Designing a minibinder against a bacterial tyrosine phosphatase domain protein

The target is a tyrosine specific protein phosphatases domain-containing protein from Alphaproteobacteria.

Target sequence: MSVVLPFFDPEATSIRAVIPTPRGGHLAMTGYPGLLTHVDGSAYLDPHQMAETLEGLRATGARQLLILTEEAELPEGAFPLISKVSQPLGLRLSFAAIQDFNVPGDAFLTQWPERRAGFEQALDAGETVALSCQYGAGRSGLIAAWLLMGAGLPAGDAIALVRDHFPEAIENRLQETWLLEVEKAG

Starting binder sequence: QEEEEEEEIEEEIEEIEQMIRRVERILEEIEKKKDKTPSQKRKERRLFIRLFRLLRRLKKLEKAKKQ

Predicted structure:
């Protein structure tokens, strides 16, 4: 059975991109599901928009979602709420924080080899691996590009592919440079 | 050392300010539309999220520069 693409209702969700990979599955990038902003700039969580986004991710073939935000950068109760809303949808949540506007720190890097192997297995099986940060561009784009590099793309091509799907992706020079340096080490 | 750190903060401030200007320009163009399409409404909503996140980052960087 083929996965239905493009992604679910873009007006109702925070899904930014669904990117095919050389492994056969896709990478989905999303803003934090349910996160909205009042006109005065204050953030809040909408459980209906959250559910629509999570259902949209499922429709792309996602079985798991990696949350890249720190809890403190989100409205109170963000992690308990998404855990509650996602449970009946059969979407496995994982949390691996990266500071906003920044790159993976030591704690992230220590867990990454095992986490990456699981994501690569999911992609090989044709599944979508979903990635969320706050806006859905910076940290999500960085990890999406890094997974594409693990699938064989040079860093420049991985960055370009992600940005072809969402031009705002990989938000700053620090994140872009980090991907280039990882390739050199590699 | 301290000079290099201040230079890095200034570079990030400039980068963030450029992003803010681009987002504000796009939001202004959307606001000029009498009847917004669903795609334009969605883009406006997500760009408000981005804008306020960028403004918070700028505030942090400006505070760090003054230290």
């Amino acid at each position: 059975m083929s996965v239905v693409l493009p992604f679910f209702d873009p007006e109702a969700t925070s899904i930014r991109a669904v990117i095919p990979t050389p492994r056969g599955g896709h990478l989905a990038m999303t803003g934090y599901p349910g996160l909205l902003t009042h006109v005065d700039g204050s953030a809040y969580l909408d459980p209906h928009q959250m559910a629509e986004t999570l259902e949209g991710l499922r429709a792309t073939g996602a079985r798991q979602l990696l949350i890249l935000t720190e809890e403190a950068e989100l409205p109170e109760g963000a992690f308990p709420l998404i855990s509650k809303v996602s449970q009946p949808l059969g979407l496995r949540l994982s949390f691996a924080a990266i500071q906003d506007f920044n790159v993976p720190g030591d704690a992230f890097l220590t867990q990454w080899p095992e986490r990456r192997a699981g994501f690569e297995q999911a992609l090989d099986a044709g599944e979508t691996v979903a990635l969320s940060c706050q806006y859905g561009a910076g940290r999500s784009g960085l990890i999406a590009a890094w997974l594409l590099m693990g699938a064989g793309l040079p860093a420049g091509d991985a960055i370009a592919l992600v940005r072809d799907h969402f031009p705002e992706a990989i938000e700053n020079r620090l994140q872009e440079t980090w991907l280039l340096e990882v390739e050199k080490a590699g | 050392q301290e000079e290099e750190e201040e230079e890095e903060i200034e570079e990030e401030i400039e980068e963030i300010e450029q992003m803010i200007r681009r987002v504000e320009r796009i939001l202004e163009e959307i606001e000029k539309k009498k009847d917004k399409t669903p795609s334009q409404k969605r883009k406006e909503r997500r760009l408000f999220i981005r804008l306020f996140r960028l403004l918070r980052r700028l505030k942090k960087l400006e505070k760090a520069k003054k230290q």

All structures and binding effects described here come from computational prediction, not from laboratory measurement.

1. Is binding better after the binder replacements R42→S and L54→K, or not? Prediction: It is far worse than with the starting design. Originally, binder R42 rests against target P10 and E11, and binder L54 against target F101. The variant cannot be placed reliably on the target, so its contacts are unknown. A charged lysine may suit the aromatic F101 poorly, but neither replacement is tested alone.

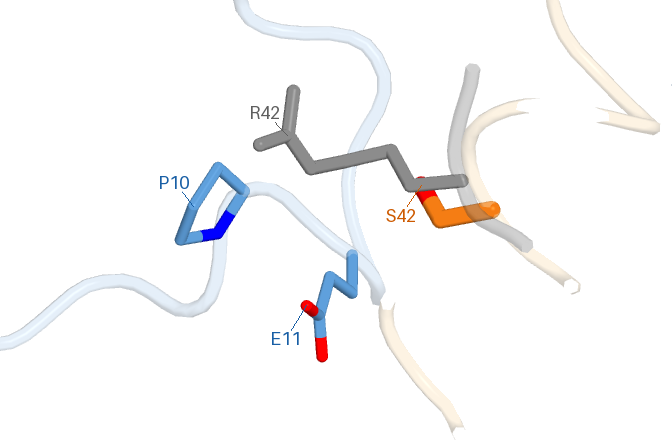
R42→S near target P10 and E11, with the old side chain gray, the new one orange and target residues blue. Dashes in these pictures mark polar contacts in a single prediction; the text counts only contacts that most of the models share.

2. In which direction do M19→R and R53→V push binding? Prediction: Sharply downward. Binder R53 forms salt bridges with target D100 and E171 and lies against F101, Q134 and Y135. Valine keeps only the F101 and Q134 contacts. Binder M19 grazes target E171 and N172, whereas R19 hydrogen-bonds to the E171 backbone. Losing the salt bridges is a plausible cause, though the replacements are not separated.

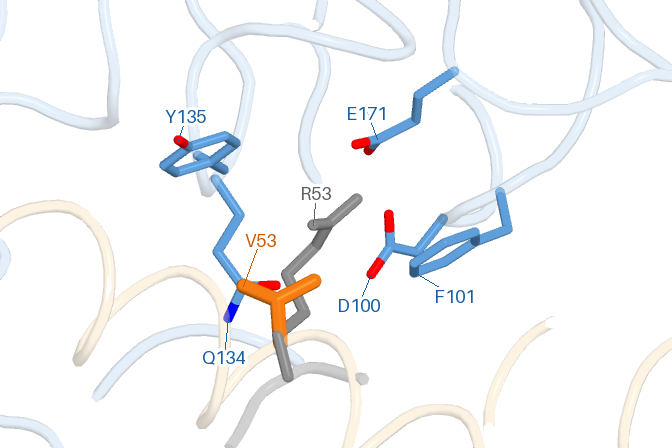
R53→V with target D100, F101, Q134, Y135 and E171.

3. Does R45→W give better affinity than the best design so far has? Prediction: No, poorer affinity. Binder R45 only brushes target L36, and the bulky tryptophan only brushes L36 and T37. Binder R53 also trades packing against target Q134 for a hydrogen bond. These small shifts do not explain the decline.

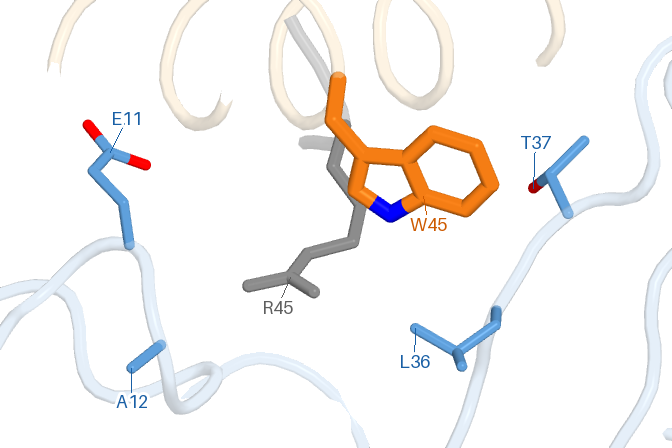
R45→W with target E11, A12, L36 and T37.

4. What does R50→K do to binding? Prediction: It strengthens binding, and the replacement is carried forward. On the binder's second helix, R50 lies against target Y135 and E168 and forms salt bridges with E168 and E171. Lysine retains the Y135 contact and the E168 bridge. Its smaller charged group may fit more comfortably here, although the contacts alone do not account for the gain.

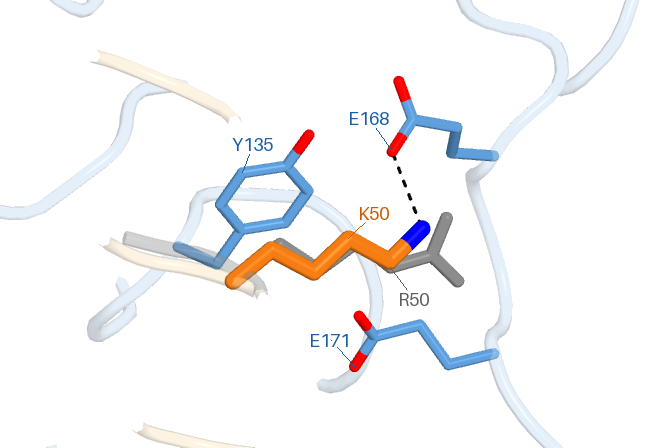
R50→K with target Y135, E168 and E171.

5. Does the variant with F48→S and R53→L bind more tightly or more loosely than the best design so far? Prediction: Much more loosely. Beforehand, binder F48 hardly reaches target T37, while binder R53 pairs with target D100 and E171. The variant has no dependable bound position from which to read contacts. As in variant 2, an uncharged residue at 53 accompanies a large loss, suggesting that these acidic residues need a positive partner.

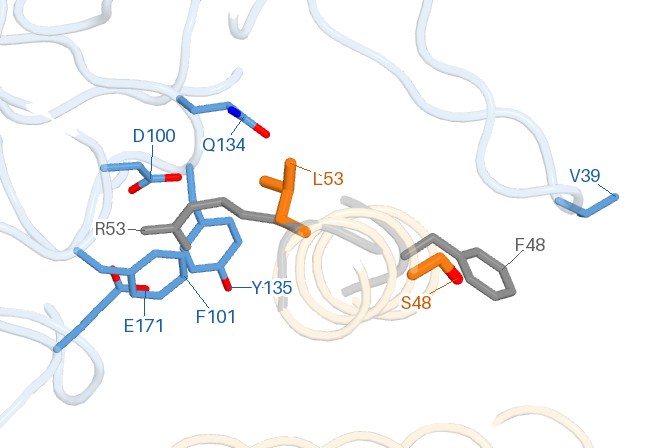
R53→L and F48→S laid onto the earlier design's pose, with target V39, D100, F101, Q134, Y135 and E171.

6. Is binding better after R42→G and I49→M, or not? Prediction: Better, yes, and both replacements are kept. In the preceding design, binder R42 forms a salt bridge with target D9 and touches E11, whereas glycine only skims P10 and E11. Binder I49 contacts target L35 and L36, and methionine keeps L35. Binder K41 now meets target E11, and binder F48 meets target V39, while binder R56 loses its hydrogen bond to target Q134. The helix may settle more favorably, but neither replacement can be credited alone.

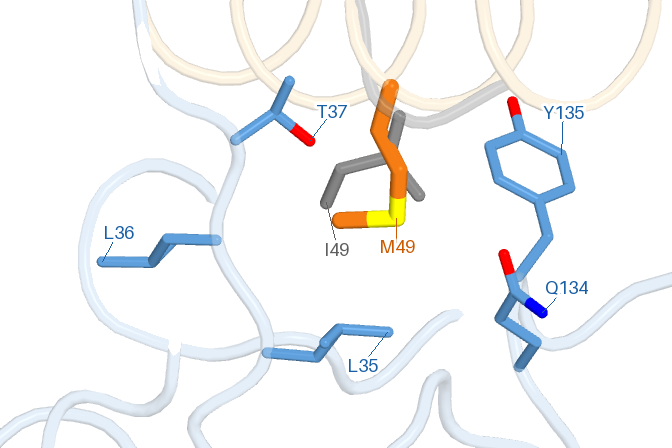
I49→M with target L35, L36, T37, Q134 and Y135.

7. In which direction does R46→F push binding? Prediction: Steeply downward. Binder R46 lies against target R16, Y135 and F166, hydrogen-bonds to Y135 and forms a salt bridge with E168. Phenylalanine still touches R16 and Y135 but can make neither polar bond. Those bonds appear to outweigh any benefit of removing a positive charge beside target R16.

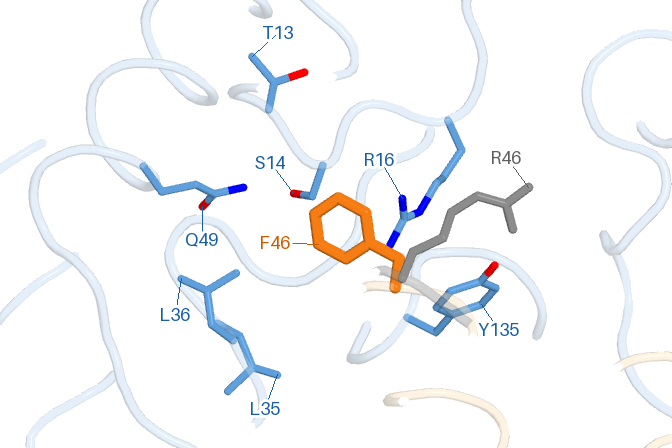
R46→F with target residues including R16, L35, L36 and Y135.

8. Does E10→R give better affinity than the best design so far has? Prediction: No, about equal affinity, so it is not kept. Neither side chain makes lasting contact with the target from this spot on the binder's first helix, which probably explains why reversing the charge matters little.

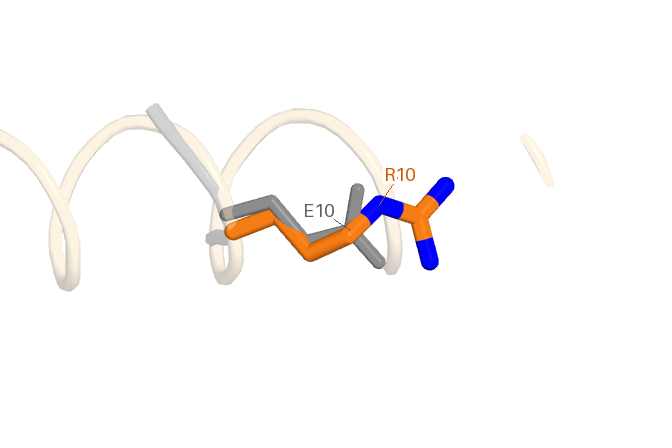
E10→R on the binder, with no target residue close enough to draw.

9. What does F48→I do to binding? Prediction: Nothing notable; binding holds steady, and F48 stays. The binder's phenylalanine covers target T37 and V39, while isoleucine touches only V39. A smaller hydrophobic side chain seems sufficient here.

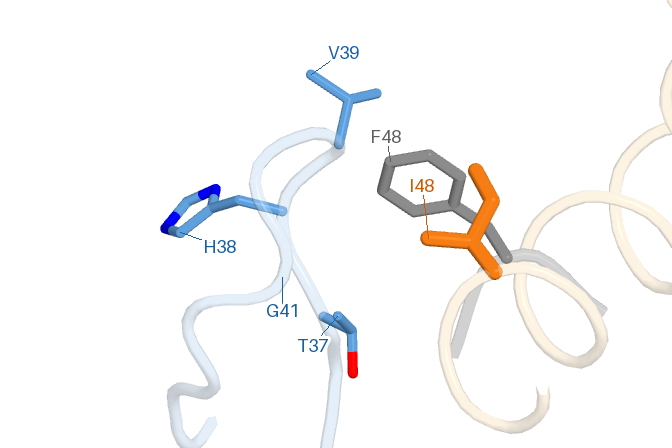
F48→I with target T37, H38, V39 and G41.

10. Does the F52→I variant bind more tightly or more loosely than the best design so far? Prediction: Neither; it binds about as well and is set aside. Binder F52 sits against target D40 and G41, and isoleucine keeps only G41. The ring's extra reach apparently adds little.

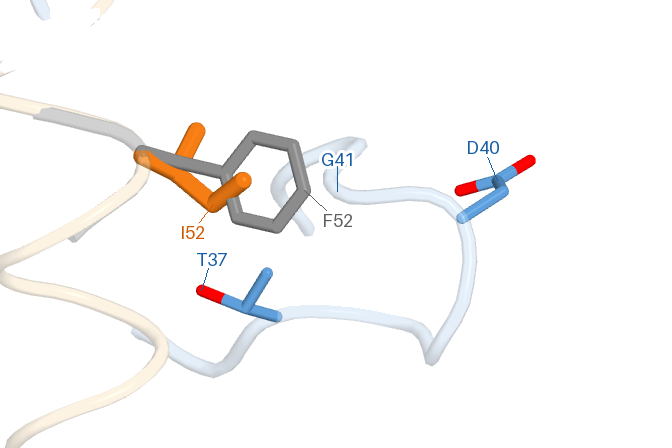
F52→I with target T37, D40 and G41.

11. Is binding better after E7→K and R57→L, or not? Prediction: Not better; it is essentially unchanged, and neither is kept. Binder position 7 has no stable target contact in either form. Binder R57 touches target F101, and leucine touches both F101 and N172. On the first helix, binder E12 gains contact with target R173, and binder E15 exchanges a backbone hydrogen bond to R173 for a salt bridge. However, E15 leaves target N172, and binder I16 leaves target F101. These gains and losses may cancel.

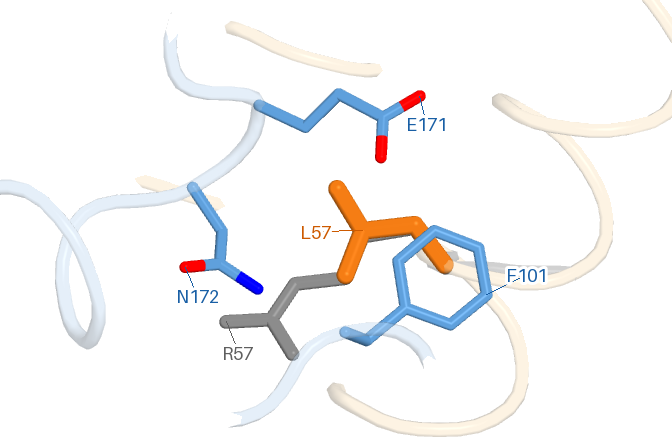
R57→L with target F101, E171 and N172, the old binder laid onto the new pose.

12. In which direction do R22→D and R57→L push binding? Prediction: Far downward. Binder position 22 makes no persistent target contact before or after, and L57, like the arginine, meets target F101. Binder E15, I16 and K41 lose their packing against target N172, F101 and E11, respectively, though other contacts form. Since R57→L is tolerated in variant 11, suspicion falls on R22→D. Aspartate favors helices less than arginine does and might unsettle the first helix, but it is not tested alone.

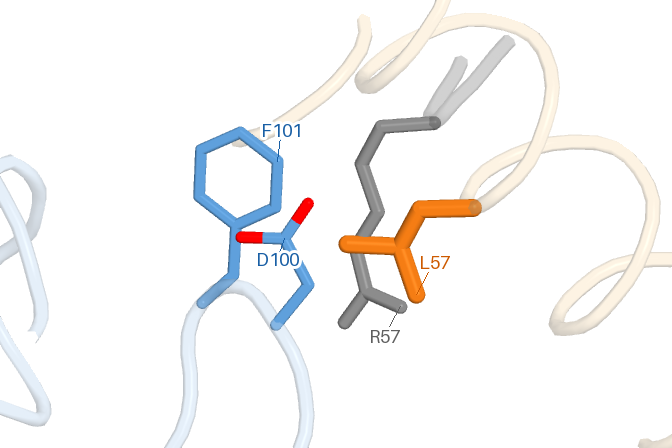
R57→L with target D100 and F101.

13. Do R46→Y and F48→T give better affinity than the best design so far has? Prediction: No, much poorer affinity. Binder Y46 retains only packing against target Y135, without arginine's hydrogen bond to it or salt bridge to E168. Binder T48 merely grazes target T37, H38 and V39, where F48 rests on T37 and V39. Variant 7 suggests that losing R46 could be enough, though weaker packing at 48 may contribute.

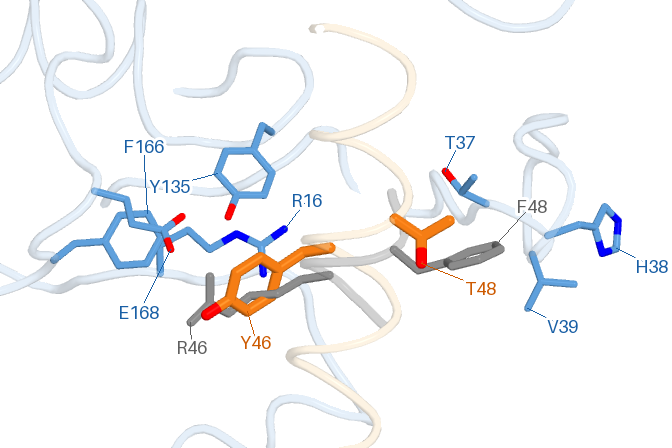
R46→Y and F48→T with target R16, T37, H38, V39, Y135, F166 and E168.

14. What does E11→D in the binder do to binding? Prediction: Binding stays about level, and the replacement is not adopted. Glutamate and aspartate both scarcely reach target R173 from the first helix, so shortening the side chain while keeping its charge probably disturbs little.

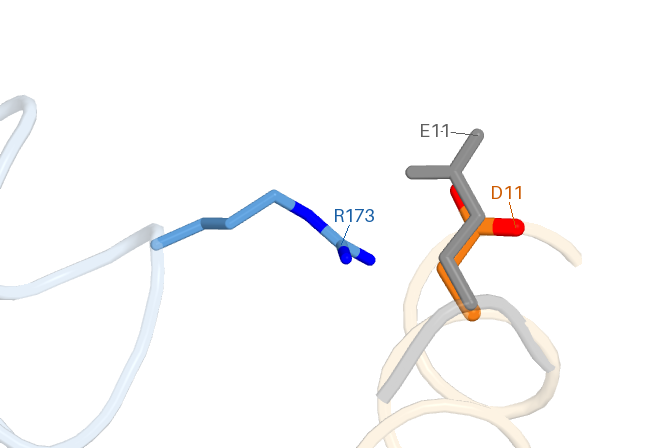
Binder E11→D with target R173.

15. Does the variant with F48→I and R57→L bind more tightly or more loosely than the best design so far? Prediction: Neither; it binds about as well and is not carried forward. Binder I48 preserves the contacts with target T37 and V39, and binder L57 keeps target F101 while adding N172. The first helix's contacts shift as in variant 11. Both positions seem to accept aliphatic side chains, which further implicates R22→D in variant 12.

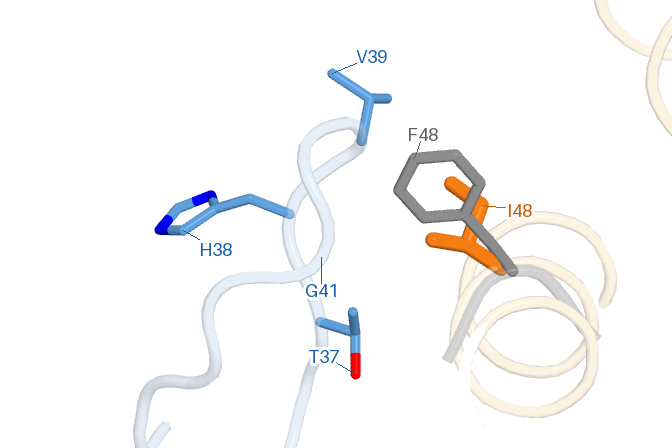
F48→I with target T37, H38, V39 and G41.

The best design overall is variant 6, which carries R42→G, I49→M and R50→K. It is predicted to bind better than the starting design, and its interface is modelled with confidence.

Final binder sequence: QEEEEEEEIEEEIEEIEQMIRRVERILEEIEKKKDKTPSQKGKERRLFMKLFRLLRRLKKLEKAKKQ

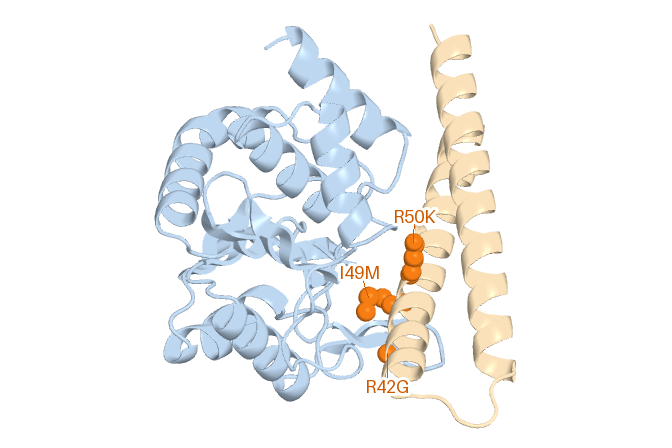
The final complex, with the target pale blue, the binder pale orange and the side chains that differ from the start as orange spheres.

For this target, the predictions favor a helix that presents positive side chains to the acidic residues around target Y135. Binder position 46 favors arginine, which bonds to target Y135 and E168. Arginine also appears important at 53, where it reaches target D100 and E171. At 50, beside target E168, lysine does better than arginine.

Packing contacts flank this charged center. Binder M49 meets target L35 and is favored together with G42, while binder I16, L54 and R57 gather around target F101. There is some latitude at the edges: isoleucine at 48 or 52 leaves predicted binding about the same, as can leucine at 57 and the tested replacements at binder positions 7, 10 and 11.

The predictions argue against aromatic residues at 46 and tryptophan at 45. With less certainty, because the evidence comes from paired replacements, they also disfavor valine or leucine at 53, serine at 42 combined with lysine at 54, and aspartate at 22, even though that last position makes no steady contact with the target.